# Mutating a minibinder against an Ectothiorhodospira response regulatory domain

The surface covered by this binder consisted of an exposed β-strand and the helices and loops on either side of it. It belonged to a response regulatory domain-containing protein from Ectothiorhodospira, and it offered free backbone groups, small hydrophobic patches and several charged side chains. Every structure and binding outcome described here was computed, and none was measured.

Target sequence: MPTSRHPILTEEELDFLGCMPEESPPKADCLSSAASQLDRWALIVEDDPLIRSELASAISRQGILCWHACQLGEVRRRMDDETPPSIVFLDLRLPDGNGMELLKDSRFQRWKQFHGVQVVVITGHGTVALAEEAVGQGALAFLNKPVSLRKIKAVTREGLSRRDAELGVELGKDACS

Starting binder sequence: MSLLLSFRLSEGEQMIIEIETKNGKEVLKVSRIREEDGKRKVEEYRKSVDEEVKEYFESLLGMGAEEVFEKVLKFLQ

Predicted structure:
């Protein structure tokens, strides 16, 4: 498949896209409770830089930190080393495989089961069968491209609300959850 | 297919919203899919696309999945 495969974007490119935090994402085993309660972050899994930029802009306007991965391998590596995201925006067609494989991955399922990670599939190659399968594997929503900024904002808000409910956490009620 | 979205209503239950084109005419199709006793159950609703349907769909922009589900079911009934 000859579509452009980019390795990890440079720090300058990430900064230009608004996807770089001021510091690197914390390691999962070193993340403080305060960071997991106060800093909500989104993982954008998308190899098209324009679509990543549009998603990051819509999400970051809601005060949510964004990181991105351009391929499945980056996500798999991060599952070993980083605090789980609050919400994942996932394209199914990626340079190194099908994003549906990630939804079925046992480590990713543990992210959803034990950390309340919410998944929104956004793809340009959607079918009803894929939509049914993705949601059946636990995705919150399946959206066919193009997707309006309003819908991205709404699904982000819904995802974070569901995560809080699944973890038994409401903003301002549970100081140490 | 010109529109496709799906969202999870509850564990084992989802709604799929699409616009189908049949013989040059657009039809809004809403499917509620759930699992009962290990069997897949599907309810389908269809409505021709006109100005009322277009206005209704625009009103769904910016709503969460559960709110969209409840409103779509009421609109189709």
């Amino acid at each position: 498949m000859p579509t452009s495969r980019h390795p990890i974007l440079t720090e300058e490119e990430l900064d230009f896209l608004g996807c770089m935090p001021e510091e690197s994402p914390p390691k999962a085993d070193c993340l403080s409770s305060a960071a997991s309660q106060l800093d909500r972050w989104a993982l954008i899994v998308e190899d098209d830089p324009l679509i990543r930029s549009e998603l990051a802009s819509a999400i970051s306007r809601q005060g949510i930190l964004c990181w991105h991965a351009c391929q499945l391998g980056e996500v798999r590596r991060r599952m070993d080393d980083e605090t789980p995201p609050s919400i994942v925006f996932l394209d199914l067609r990626l340079p190194d495989g099908n994003g549906m494989e990630l939804l079925k991955d046992s480590r990713f399922q543990r992210w959803k089961q034990f950390h309340g990670v919410q998944v929104v599939v956004i793809t340009g190659h959607g079918t009803v069968a894929l939509a049914e399968e993705a949601v059946g594997q636990g995705a919150l929503a399946f959206l066919n491209k193009p997707v309006s900024l309003r819908k991205i904002k709404a699904v982000t808000r819904e995802g974070l609300s569901r995560r809080d409910a699944e973890l038994g956490v409401e903003l301002g009620k549970d100081a140490c959850s | 297919m010109s529109l496709l979205l799906s969202f999870r209503l509850s564990e084992g239950e989802q709604m799929i919203i699409e616009i189908e084109t049949k013989n040059g005419k657009e039809v809004l199709k809403v499917s509620r899919i759930r699992e009962e006793d290990g069997k897949r159950k599907v309810e389908e609703y269809r409505k021709s696309v006109d100005e009322e349907v277009k206005e209704y769909f625009e009103s769904l922009l910016g709503m969460g999945a559960e709110e969209v589900f409840e409103k779509v079911l009421k609109f189709l009934q």

The 77-residue binder laid its first strand along the target's, with Leu4, Ser6 and Arg8 making backbone hydrogen bonds to target Asn144, Phe142 and Leu140, respectively. Its other strands covered the helix carrying target Val128, Glu132 and Val135. Each mutant was compared with the template, meaning the best design up to that point.

## Ala65 to Asn

Changing Ala65 to Asn, in the binder's second helix, improved predicted binding. Alanine had only grazed target Glu158 and Arg162, whereas asparagine packed against Glu158 and hydrogen-bonded to the backbone of target Leu140. The short amide probably supplied a partner that a methyl group could not. Although binder Arg8 lost a hydrogen bond to the backbone of target Ala139, this mutant became the template.

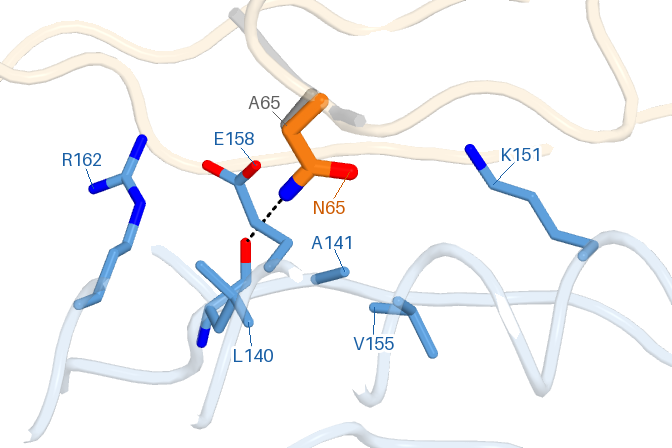
Ala65 to Asn near target Leu140, Glu158 and Arg162, with the old side chain in gray, the new one in orange and target residues in blue. Each close-up shows one of several predicted models, with close polar atoms joined by dashes; the text goes by what most predictions agree on, which may be fewer bonds.

## Gln14 to Glu and Leu61 to Met

Gln14 to Glu in the second strand, together with Leu61 to Met in the first helix, gave much lower predicted affinity. No reliable complex was modelled, and the template stayed. Gln14 had rested on target Glu132 and Val135 and hydrogen-bonded to the Glu132 backbone, while Leu61 had made a backbone bond with target Lys151. Glutamate would remove a hydrogen-bond donor and place one acid beside another, a plausible cause, though it was not tested alone.

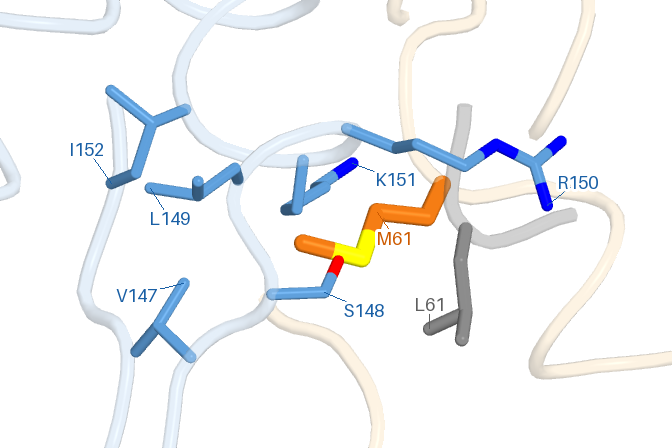
Leu61 to Met, laid onto the template's pose near target Ser148, Arg150 and Lys151.

## Arg8 to Lys and Leu61 to Gln

Predicted binding was greatly improved by Arg8 to Lys, in the first strand, combined with Leu61 to Gln. Lysine kept the packing on target Val135 and Leu140 and the backbone bonds to Leu140 and Arg162. It gave up arginine's hydrogen bonds to target Gln118 and Gly138 and its salt bridge with Glu166.

Gln61 retained the backbone bond with target Lys151, added a hydrogen bond to Ser148 and leaned on Arg150, so an amide seemed to suit this polar patch. Binder Ser6 also gained a bond to the backbone of target Ala131. The credit could not be divided between the mutations, and both entered the template.

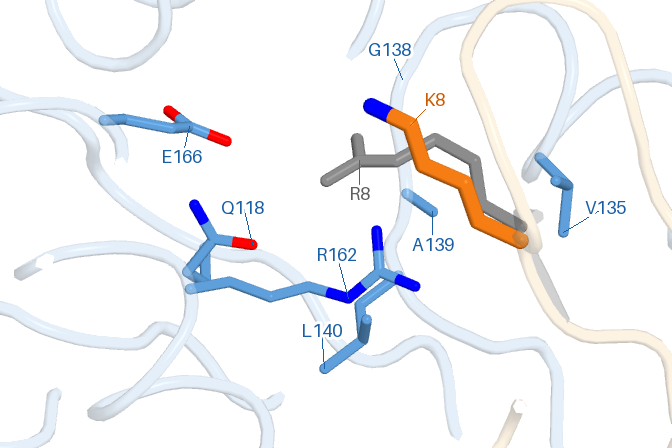
Arg8 to Lys among target Gln118, Val135, Leu140, Arg162 and Glu166.

## Asn65 to Gln

Lengthening Asn65 to Gln sharply reduced predicted binding. Glutamine still touched target Leu140 and Glu158, but it lost asparagine's side-chain hydrogen bonds to the Leu140 backbone and to Glu158. The bonds from binder Ser6 to target Ala131 and from binder Leu9 to target Arg162 disappeared too. One extra methylene probably carried the amide past its partners, and asparagine was retained.

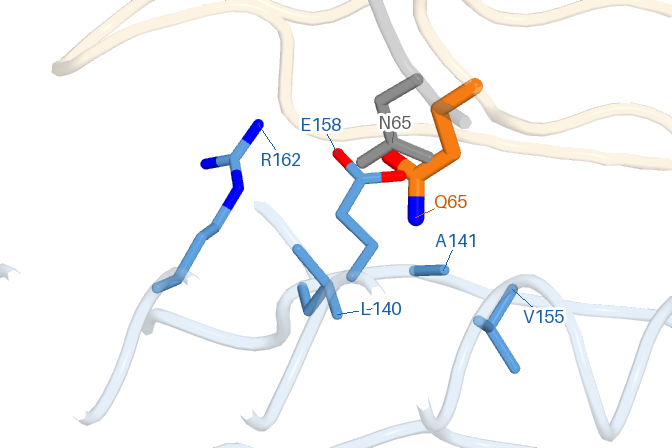
Asn65 to Gln beside target Leu140, Glu158 and Arg162.

## Thr21 to Glu and Gln61 to Leu

With Thr21 to Glu in the second strand and Gln61 to Leu, predicted affinity was far lower. Position 21 made no lasting target contact in either form. Leu61 still packed on target Arg150 but lacked the bonds to Ser148 and Lys151, and binder Ser6 lost its bond to target Ala131. The visible losses pointed toward the leucine, although an indirect effect of Glu21 remained possible. Neither was kept.

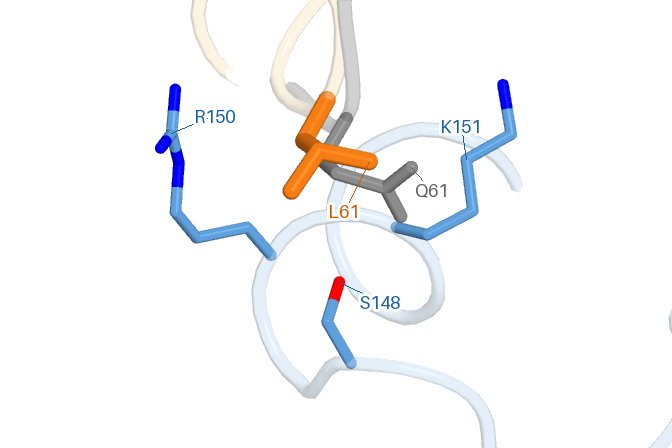
Gln61 to Leu beside target Ser148, Arg150 and Lys151.

## Leu5 to Ala and Arg40 to Ile

Pairing Leu5 to Ala in the first strand with Arg40 to Ile in the fourth greatly reduced predicted binding. The binder had no dependable placement, and the pair was dropped. Leu5 had packed on target Leu143, and Arg40 had formed a salt bridge with target Glu132. Alanine would shrink the hydrophobic contact and isoleucine would abolish the charge pair, so either could have been responsible.

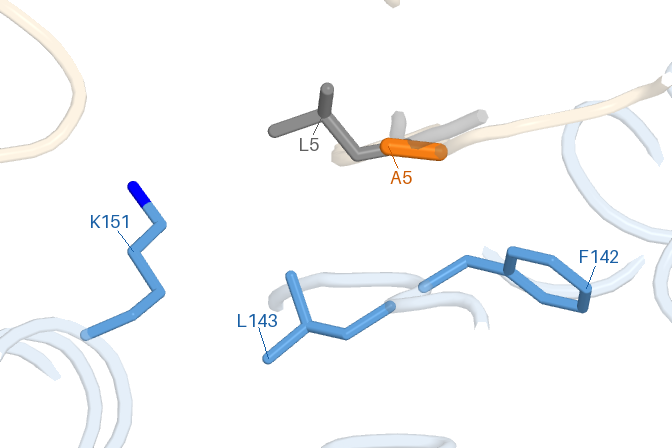
Leu5 to Ala, laid onto the template's pose near target Phe142, Leu143 and Lys151.

## Phe7 to Leu and Met63 to Leu

Higher predicted affinity followed Phe7 to Leu, in the first strand, and Met63 to Leu, in the loop between the helices. Phe7 had packed on target Ala141, whereas leucine only brushed Val135, Leu140 and Ala141. Position 63 lay lightly against target Lys151 and Ala154 both before and after. Elsewhere, the backbone of binder Glu58 gained a hydrogen bond to target Arg150, while Ser6 lost its bond to target Ala131. These contacts did not clearly explain the gain. Both leucines were carried forward.

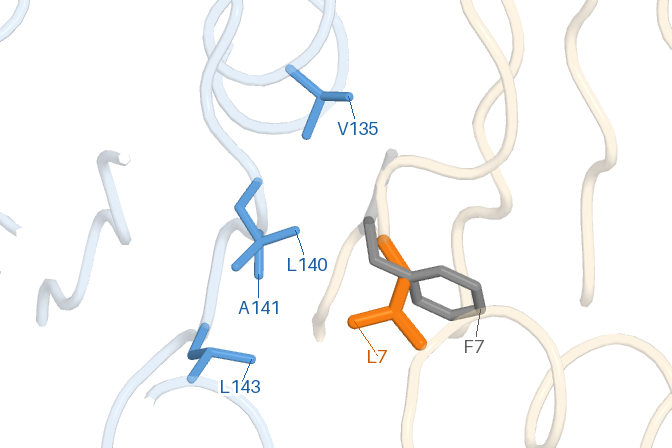
Phe7 to Leu near target Val135, Leu140, Ala141 and Leu143.

## Lys8 to Phe and Leu63 to Asp

The mutant carrying Lys8 to Phe and Leu63 to Asp had much lower predicted affinity. It yielded no trustworthy complex and was set aside. A rigid ring may have fitted poorly where lysine's flexible chain had lain across target Val135 and Leu140. Alternatively, a charge at position 63, which had little target contact, may have disturbed the binder's own packing.

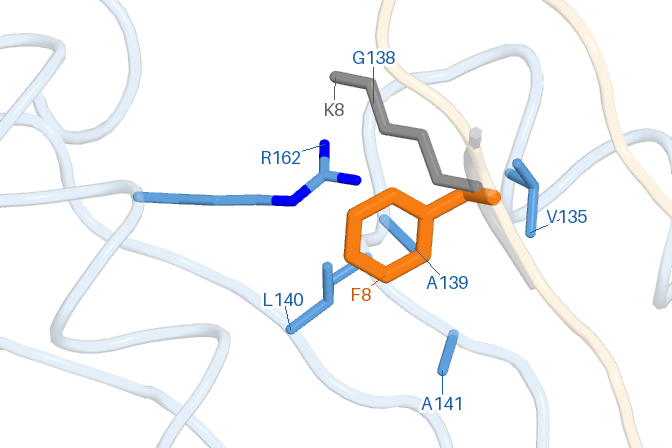
Lys8 to Phe, laid onto the template's pose near target Val135, Leu140 and Arg162.

## Glu13 to Asp

Shortening Glu13 to Asp, in the second strand, left predicted binding essentially unchanged. Neither acid engaged the target consistently, which probably explained the tolerance. Binder Leu9 lost its backbone bond to target Arg162 at no evident cost, and the template kept glutamate.

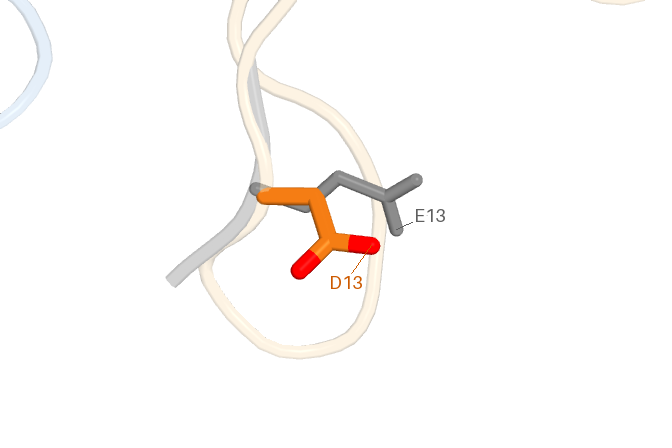
Glu13 to Asp, with no target residue close enough to be drawn.

## Lys8 to Glu and Gln14 to Val

Predicted binding was heavily reduced when Lys8 to Glu accompanied Gln14 to Val. No convincing binding mode emerged, and both were discarded. These two residues had shared target Val135. Glutamate reversed the charge at position 8, while valine could not replace glutamine's hydrogen bond to the backbone of target Glu132. The pair did not reveal which mattered more.

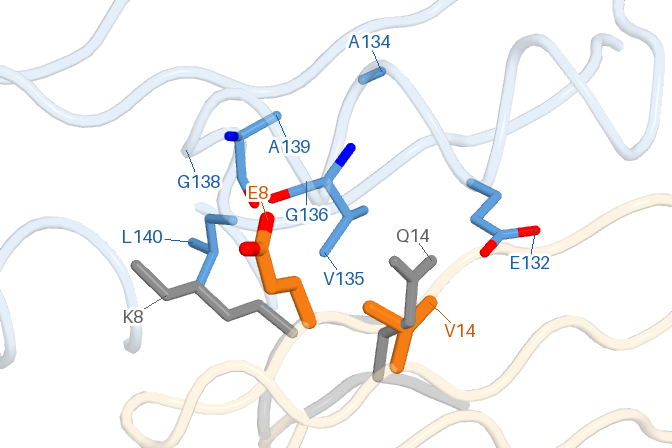
Lys8 to Glu and Gln14 to Val, laid onto the template's pose near target Glu132, Val135 and Leu140.

## Lys8 to Leu and Ile33 to Ser

Lys8 to Leu, with Ile33 to Ser in the third strand, lowered predicted affinity by a wide margin. The complex could not be modelled with confidence, so the template stood. Leucine offered a hydrophobic surface for target Val135 and Leu140 but lacked lysine's reach and charge. Serine would probably have lost Ile33's packing on target Glu132, which could also have contributed.

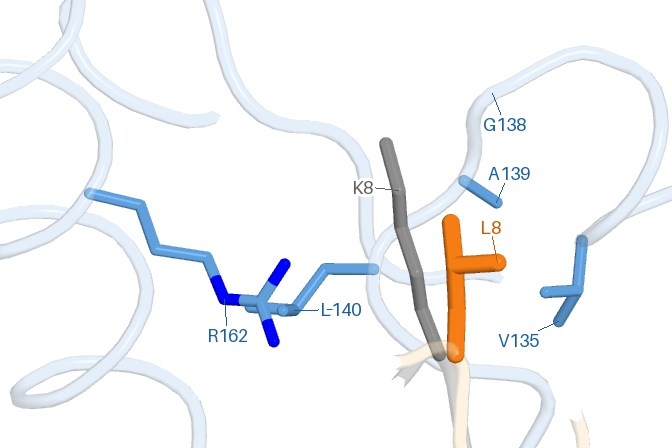
Lys8 to Leu, laid onto the template's pose near target Val135, Leu140 and Arg162.

## Glu58 to Gln and Gly62 to Tyr

Glu58 to Gln in the first helix and Gly62 to Tyr in the following loop reduced predicted binding. Glu58 had held target Arg150 through a salt bridge and a backbone hydrogen bond, but neutral glutamine made no persistent contact. Binder Gln61 also came off Arg150. Tyr62 made a backbone bond to target Arg157, which glycine had only skimmed, yet this apparently did not offset the losses. The pair was not adopted.

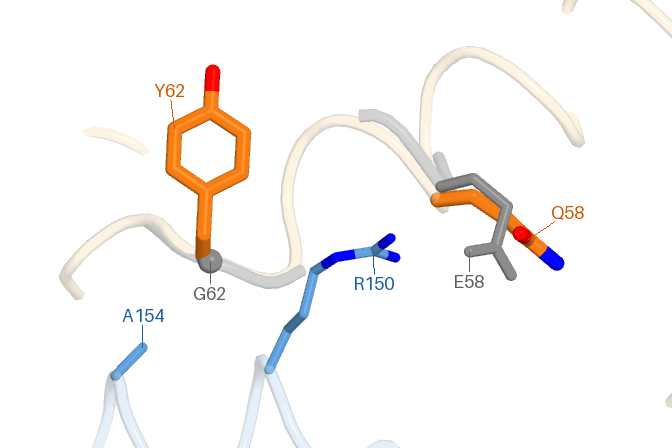
Gly62 to Tyr and Glu58 to Gln near target Arg150 and Ala154.

## Arg40 to Tyr and Gly62 to Gln

A large drop in predicted affinity came with Arg40 to Tyr and Gly62 to Gln. The binder's position became uncertain, and neither mutation was kept. Tyrosine could not reproduce the salt bridge with target Glu132. Glutamine added bulk near target Arg150 and Ala154, in a loop that may have needed glycine's backbone freedom.

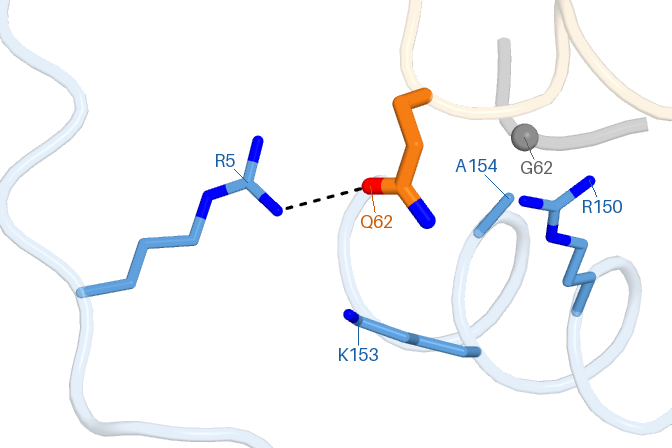
Gly62 to Gln near target Arg150, Lys153 and Ala154.

## Lys8 to Glu

On its own, Lys8 to Glu greatly reduced predicted binding. No credible complex was obtained, and lysine stayed. This mutation was therefore sufficient to account for the earlier loss seen with Val14. Lysine had sat close to the like charge of target Arg162, so an acid might have been expected to help. The contacts did not settle why it failed, though a shorter chain may have covered target Val135 and Leu140 less well.

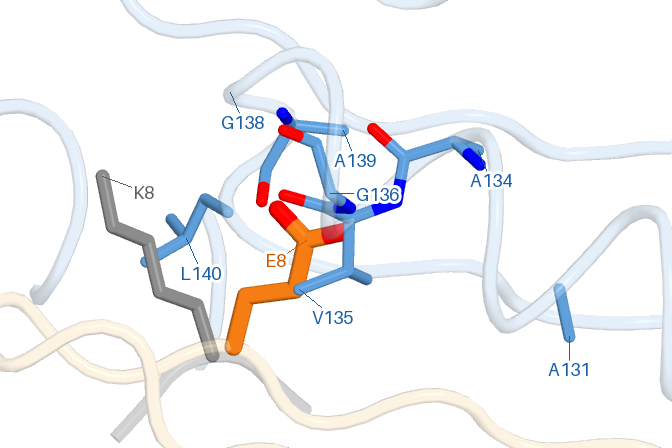
Lys8 to Glu, laid onto the template's pose near target Val135, Ala139 and Leu140.

## Leu9 to Phe and Gln61 to Met

Predicted affinity was about the same after Leu9 to Phe, in the first strand, and Gln61 to Met. Phe9 kept the bond to target Arg162, which used the binder's backbone. Met61 exchanged glutamine's contacts with target Ser148 and Arg150 for packing on Lys151. Unless Phe9 masked a loss, the Ser148 hydrogen bond was replaceable, perhaps by another long, unbranched side chain. The template was left as it was.

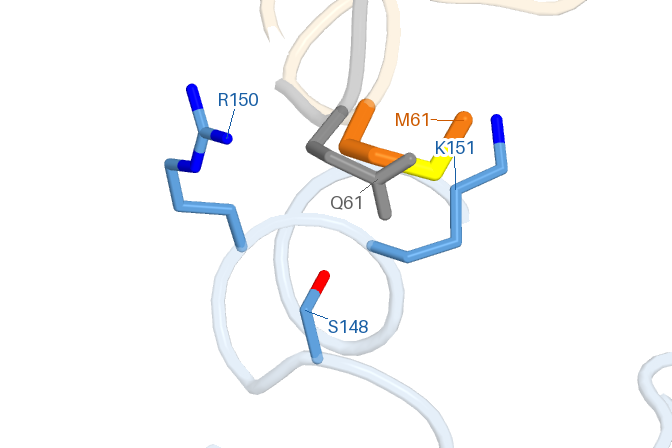
Gln61 to Met beside target Ser148, Arg150 and Lys151.

## The resulting design

The best design carried Phe7 to Leu, Arg8 to Lys, Leu61 to Gln, Met63 to Leu and Ala65 to Asn. Its interface was confidently modelled, and its predicted affinity was much higher than that of the starting binder.

Final binder sequence: MSLLLSLKLSEGEQMIIEIETKNGKEVLKVSRIREEDGKRKVEEYRKSVDEEVKEYFESLQGLGNEEVFEKVLKFLQ

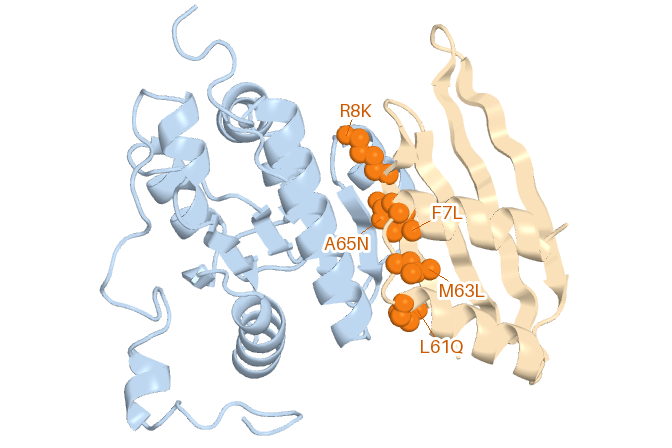
The whole final complex, with the target in pale blue, the binder in pale orange and side chains that differ from the start as orange spheres.

## What this target wanted from a binder

The predictions favored a strand paired through binder positions 4, 6 and 8 with target Asn144, Phe142 and Leu140. Hydrophobic side chains flanked this pairing, with Leu4 and Ile16 on target Val128 and Leu5 on target Leu143. Position 8 did best with a long, basic side chain. Around target Glu132, the favored arrangement was an amide at binder position 14, isoleucine at 33 and a positive charge at 40.

On the helical side, the predictions favored asparagine at 65 for the target Leu140 backbone, an acid at 58 for target Arg150, glutamine or possibly methionine at 61, and glycine at 62. Leucines at 7 and 63 helped as a pair.

The clearest things to avoid were glutamate at 8 and glutamine at 65, each of which lowered predicted affinity by itself. Evidence from paired mutations also argued, less firmly, against removing the salt bridges at 40 and 58, shrinking the side chains at 5 and 33, replacing Gln14, or placing leucine at 61.